The target is a polymerase beta nucleotidyltransferase domain-containing protein from Campylobacterales.

Target sequence: MIGLSDSELQTLRDVFARFPDISEVILFGSRARGTHRPSSDVDLALKGENLSIDTLAKLRYILEEETNLPYFFDVVIYDRVENEALKREIDGGEKI

Starting binder sequence: MSLEERLRERADELLERLLEYVGDKEEGERLKKLLSWENAPPEMLIAYVRTYYPQGFYKSEDAEARNRLSKALREFLVALEEVKAAQ

Modelled complex:
């Protein structure tokens, strides 16, 4: 459905585990809706306490430079999302 | 000027444009220390810029600052590709 293999999902979970401030990650966007193309961005929303710009930047760096995942990642902090339509989309996303 | 020296020049410019875009003195000083050429690889600088711009934490109301940052990022990416192609 979301276009990520079990191996790719495990890679993501291993990366998220390195950030103790992240309590939950939601996949949303076209992959959660099932409308994505194989090369579509991976849209992630982070939930947790004390999440910062440094968290986002380091996570982006690791995903793009240290893994072999062939995707671009768009990452947001859920509690900082002000657009209500986007927040509802994330609420309907898939917990990974 | 060597490709490496050109890349450094573009990195310094990109960081300066990021500091201008952020527009916060305390955060700017923190970022300068964190992302200077001596302290961070080029890809880390890119990761930070993309986290702020265009839809990051500190959205600048200044269209000129946005344009300067966008240009600096494009030029840095070109310079980085030139270094990688020469390796």

All structures and binding outcomes here are computed predictions, not measurements.

Should A47→S/Y48→F be expected to bind worse than the starting design, whose A47 rests on target Y61 and whose Y48 touches target A57 and hydrogen-bonds to D54? Yes, it is predicted to bind worse. Binder S47 gains a hydrogen bond to the target's A57 backbone, but F48 lacks the hydroxyl that bonded to D54, which may outweigh the gain.

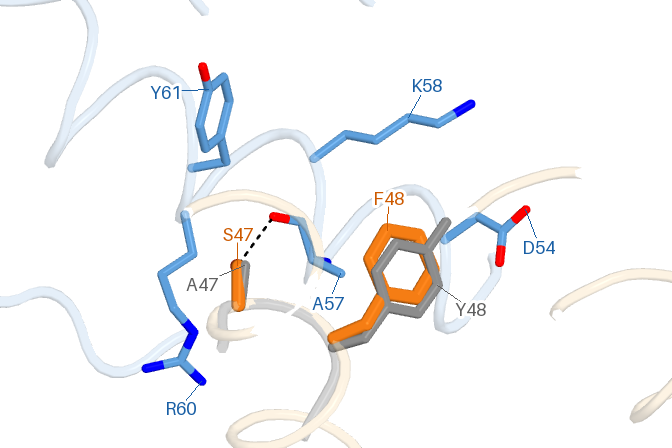
A47→S/Y48→F near target D54, A57 and Y61, with old side chains gray, new ones orange and target residues blue. Throughout, dashed lines are the polar contacts of just the one model drawn; the text follows the consensus of the predictions, so the two can differ.

Does L34→E/F57→Y damage the modelled interface, where binder L34 grazes target D54 and binder F57 lies against target S52, I53, L56, I77 and R80? Yes, predicted binding suffers. No reliable pose emerges, so the cause is uncertain, though a new carboxylate near target D54 could be repelled.

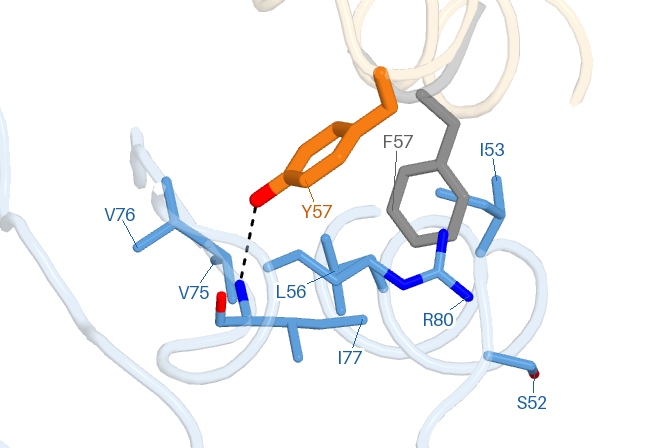
F57→Y near target I53, L56, I77 and R80.

How does predicted binding shift, if at all, with A47→G/Y48→F/Y52→L, which replaces the binder's contacts with target Y61, with D54 and A57, and with I53, respectively? It shifts far downward, and the binder cannot be placed with confidence. Glycine may loosen the binder's third helix, and phenylalanine cannot hydrogen-bond to target D54, but the effects are not separated.

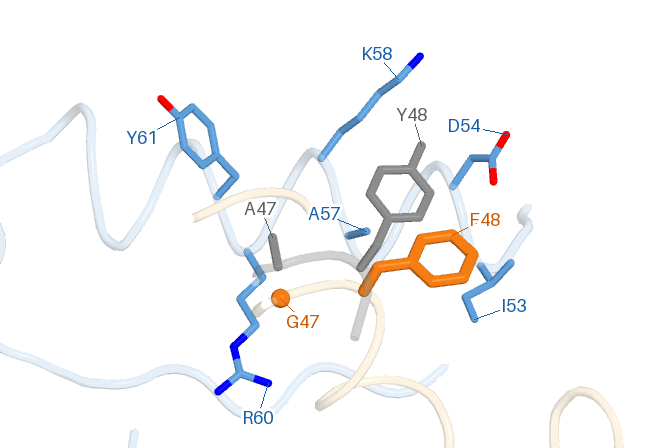
A47→G/Y48→F near target D54, A57 and Y61.

If we introduce A47→S/T51→V/P54→L, where binder A47 touches target Y61, binder T51 touches target I53 and L56, and binder P54 has no lasting contact, does predicted binding go down? No, it goes up, and this becomes the best design so far, the base for the rounds that follow. Binder S47 hydrogen-bonds to the backbone of target A57, and V51 adds that alanine to its contacts. Binder L54 reaches target D74 and V76, while the unchanged Q55 settles against target L56 and V76. Fuller nonpolar packing and removal of a helix-straining proline may both help, although no replacement can be credited alone.

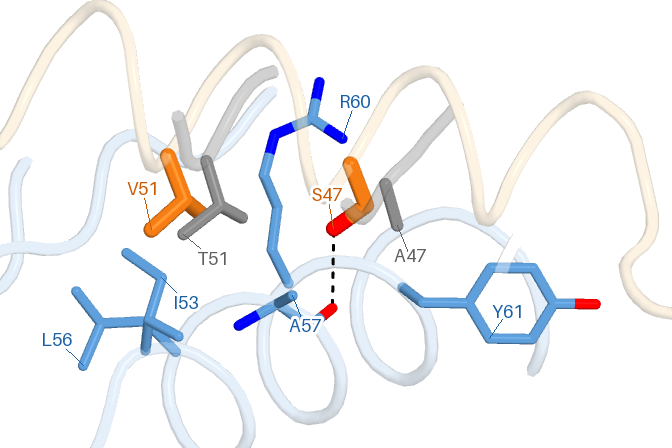
A47→S/T51→V near target I53, L56, A57 and Y61.

What is the impact of M44→L/Q55→Y/F57→Y, given that binder M44 touches target Y61, Q55 meets target L56, V76 and the I77 backbone, and F57 touches target I53 and R80? Strongly negative, the prediction says. Binder L44 stays on target Y61, Y55 turns to target I53, L56 and R80, and binder Y57 has no stable contact. Losing the glutamine's hydrogen bond to the I77 backbone is a plausible cost.

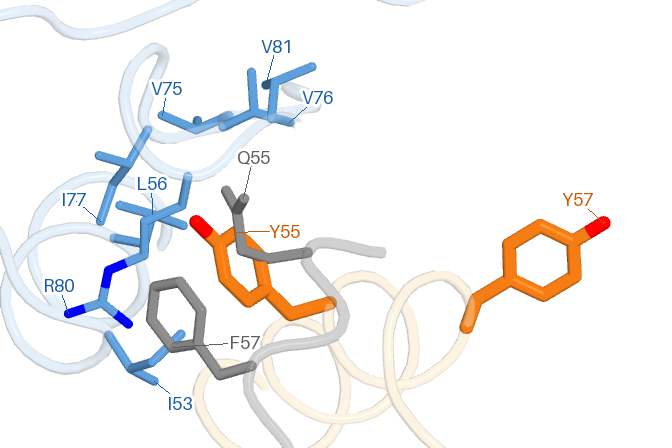
Q55→Y/F57→Y near target I53, L56, I77 and R80.

Can P41→D/E43→R/Y52→R be regarded as beneficial, when binder P41 and E43 lean on target Y61, E43 also meets target E65, and binder Y52 covers target I53? No, it is predicted to be highly detrimental. There is no dependable pose to inspect, but new charges may suit the aromatic Y61 and nonpolar I53 poorly.

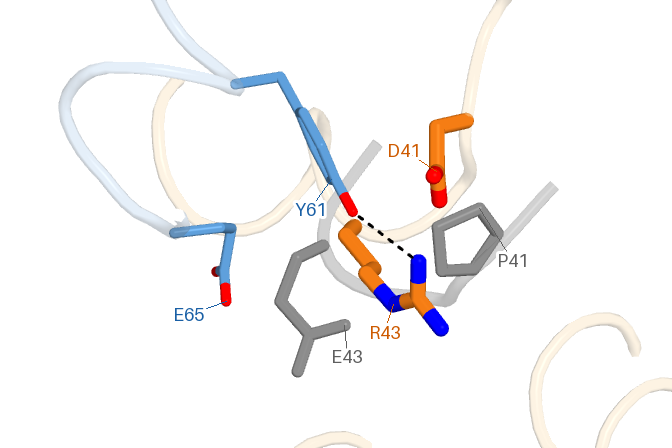
P41→D/E43→R near target Y61 and E65.

Should E16→D/E43→G be expected to bind worse than the best design so far, whose E16 makes no regular contact and whose E43 lies against target Y61 and E65? No, the prediction is about the same, and the variant is not kept. Binder G43 only brushes those residues, so either the glutamate's packing matters little or relief of its repulsion with E65 offsets the loss.

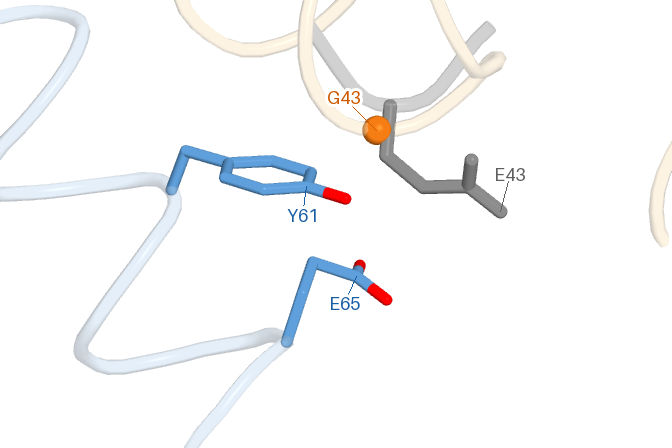
E43→G near target Y61 and E65.

Does E43→N/Y52→V harm the modelled interface, where the binder's glutamate meets target Y61 and E65 and its tyrosine meets target I53? No, predicted binding holds, and the best design so far stays. Binder N43 keeps its packing and hydrogen-bonds to target E65, while V52 still touches target I53. Elsewhere, the binder's G56 backbone bonds to target R80 and L54 leaves target D74. An aromatic ring seems dispensable at binder position 52.

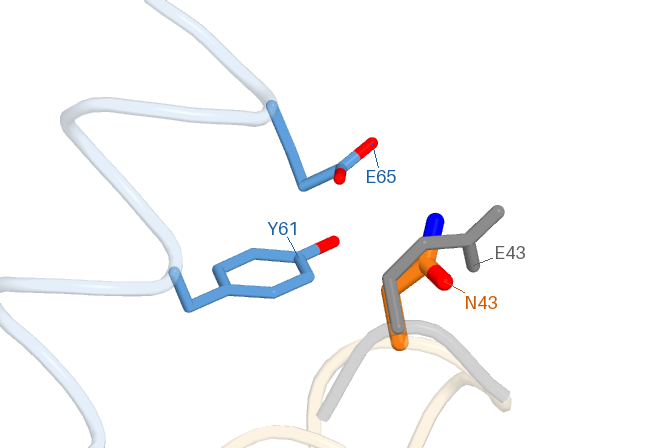
E43→N near target Y61 and E65.

Which way, if any, does predicted binding move with E43→Q/M44→F/Y52→F, where binder E43 touches target Y61 and E65, M44 touches target Y61, and Y52 touches target I53? It moves downward. Those contacts survive, and binder F44 also reaches target K58, but L54 slips off target D74. The contacts do not clearly explain the decline.

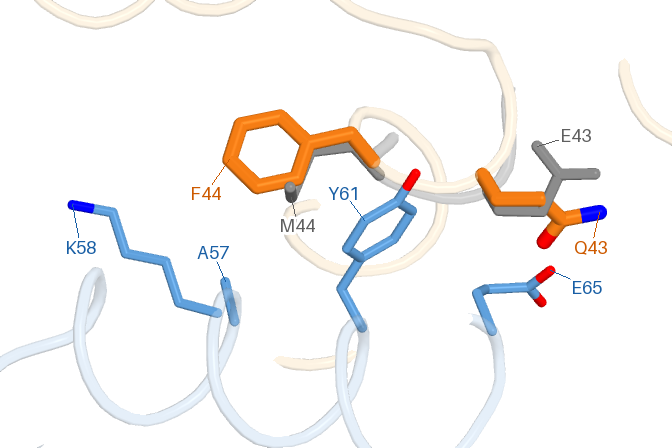
E43→Q/M44→F near target K58, Y61 and E65.

If we make S47→A/V51→T/K59→E, where binder S47 bonds to target A57, V51 sits on target I53, L56 and A57, and K59 skims target E82, does predicted binding fall? Yes, it drops sharply. Binder A47 loses the backbone hydrogen bond and returns to target Y61, T51 keeps its packing and bonds to target R60, and E59 has no steady partner. This suggests that serine and valine suit the site better, though the charge reversal near target E82 may share the blame.

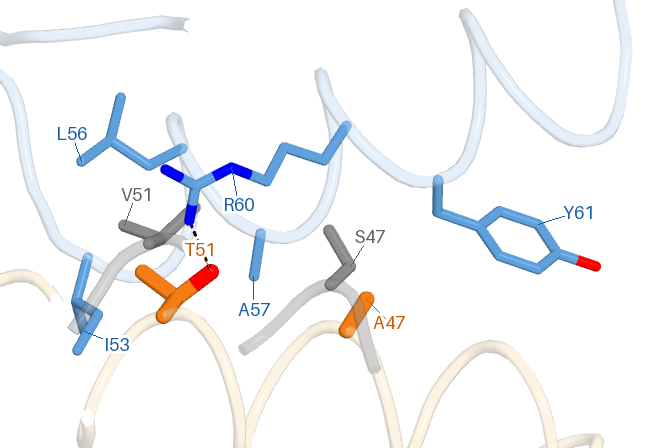
S47→A/V51→T near target I53, L56, A57, R60 and Y61.

How would you describe the impact of R30→H/Y48→F/Q55→H, when binder R30 and Y48 hold target D54 by a salt bridge and a hydrogen bond, and Q55 engages target L56, V76 and I77? Very negative, as modelled. Binder H30 offers target D54 a hydrogen bond in place of the salt bridge, F48 retains only packing, and H55 keeps just target V76. Binder E27 also comes close to the like-charged D54. Weakening several polar links together probably explains the loss.

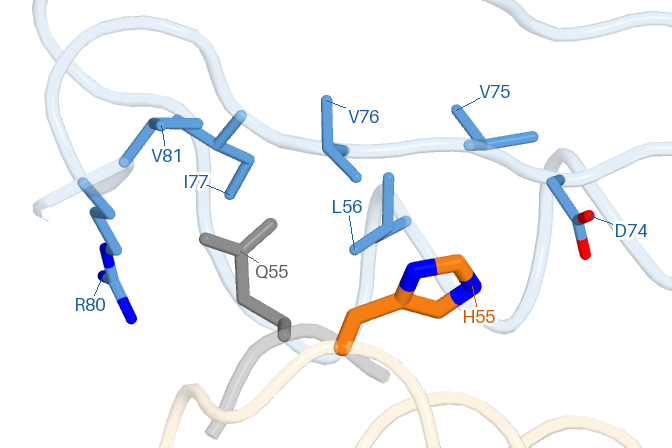
Q55→H near target L56, V76 and I77.

Is Y48→H/Y52→E beneficial, given that binder Y48 touches target A57 and bonds to D54, while Y52 rests on target I53? No, it is computed to be severely detrimental. Both new side chains keep their neighbors, but the hydrogen bond disappears and binder Q55 leaves target L56. Histidine may be too short to make the bond, and glutamate is probably a poor cover for isoleucine.

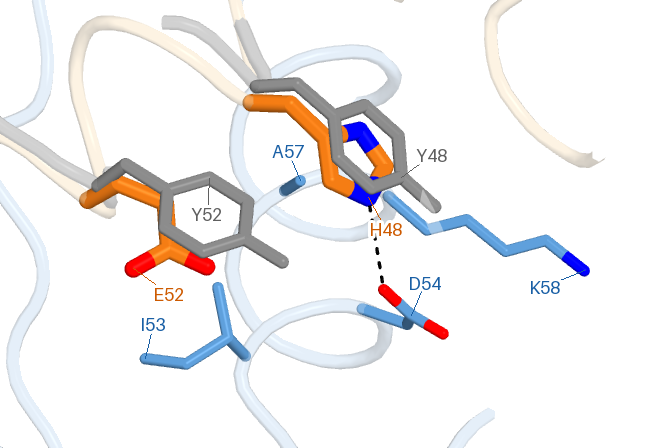
Y48→H/Y52→E near target I53, D54 and A57.

Would you expect S47→W/F57→L to bind worse than the best design so far, whose S47 bonds to target A57 and whose F57 touches target I53 and R80? Yes, it is predicted to be far worse. Binder L57 keeps both contacts, while W47 trades target A57 for R60, Y61, E64 and a hydrogen bond to E65. The pose shifts, separating binder R50 from target R60 and binder L54 from target D74. Tryptophan probably needs more room than this position offers.

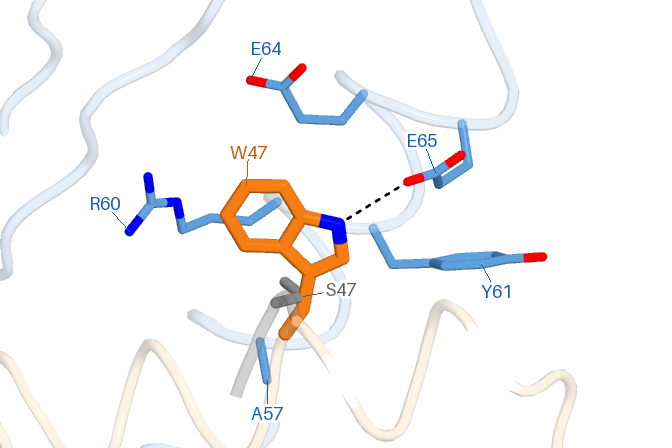
S47→W near target A57, R60, Y61, E64 and E65.

Does E43→R/Y48→L/R50→L damage the modelled interface, where binder E43 meets target Y61 and E65, Y48 meets target D54 and A57, and R50 lies along target R60 with salt bridges to E64 and D74? Yes, predicted binding suffers badly, and no trustworthy pose results. Leucine can supply neither the tyrosine's hydrogen bond nor the arginine's salt bridges, which is a likely reason.

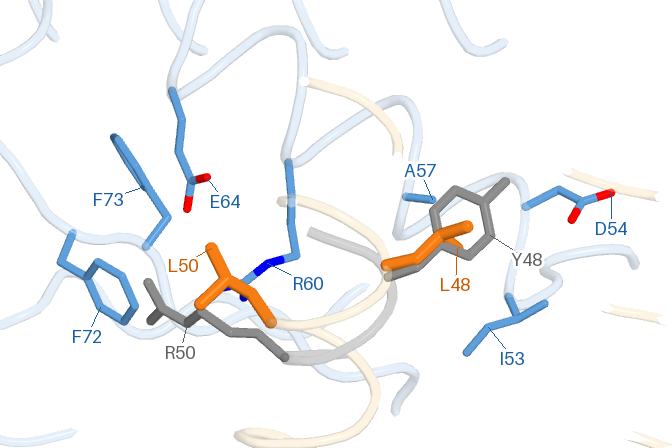
Y48→L/R50→L near target D54, A57, R60 and E64.

How does predicted binding respond to E27→Q/M44→E, when binder E27 only grazes target I53 and M44 leans on target Y61? It shifts steeply downward. Binder Q27 makes no lasting contact and E44 remains on target Y61, but S47 and Q55 lose their packing on target A57 and L56, respectively. Partly burying a carboxylate against the ring may be costly.

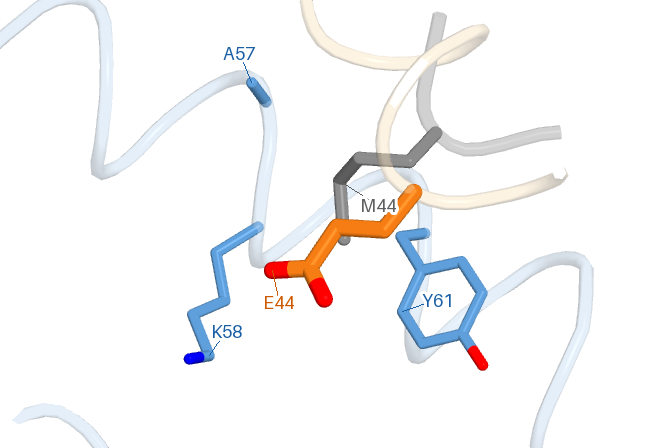
M44→E near target A57, K58 and Y61.

If we introduce Y53→R/F57→S, where binder Y53 has no stable contact and F57 touches target I53 and R80, does predicted binding go down? No, it rises, and both replacements are kept. Neither new residue contacts the target steadily, but binder R50 gains a salt bridge to target D41. The benefit may be indirect, and the contacts do not show which replacement provides it.

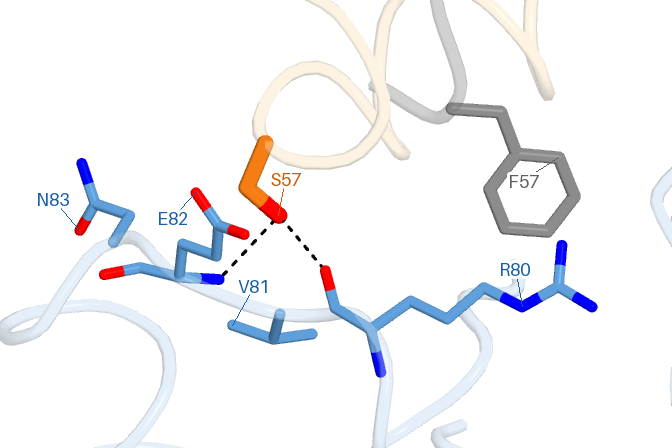
F57→S near target R80, V81, E82 and N83, with the old binder laid onto the new pose.

That round gives the best design overall, which carries A47→S/T51→V/Y53→R/P54→L/F57→S. Its interface is confidently modelled, and it is predicted to bind far better than the start.

Final binder sequence: MSLEERLRERADELLERLLEYVGDKEEGERLKKLLSWENAPPEMLISYVRVYRLQGSYKSEDAEARNRLSKALREFLVALEEVKAAQ

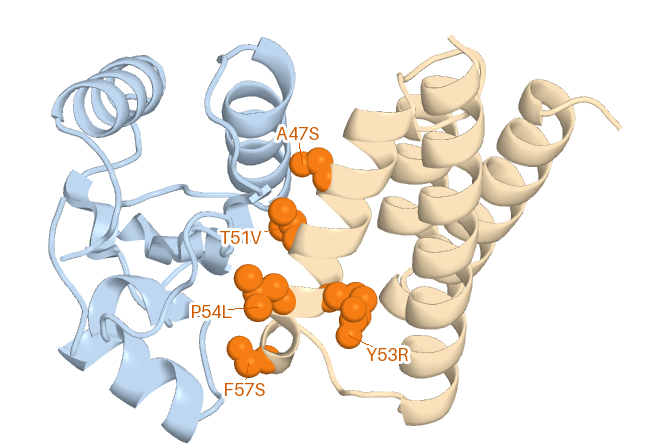
The final complex, with the target pale blue, the binder pale orange and side chains that differ from the start as orange spheres.

The predictions favor a binder helix with nonpolar packing at its center and polar links around it. Binder V51 covers target I53, L56 and A57, L54 reaches target D74 and V76, and a small serine at 47 bonds to the target's A57 backbone. Around them, binder R30 and Y48 hold target D54, R50 pairs with target D41 and D74, and Q55 bonds to the target's I77 backbone. Methionine at binder 44 suits target Y61, and tyrosine or valine at 52 suits target I53. Binder position 43 tolerates glycine or asparagine, and 57 need not be large.

Because replacements come in groups, the warnings are inferences: the predictions disfavor bulk at binder 47, charge at 44 or 52, and removal of the polar links made by 30, 48, 50 and 55.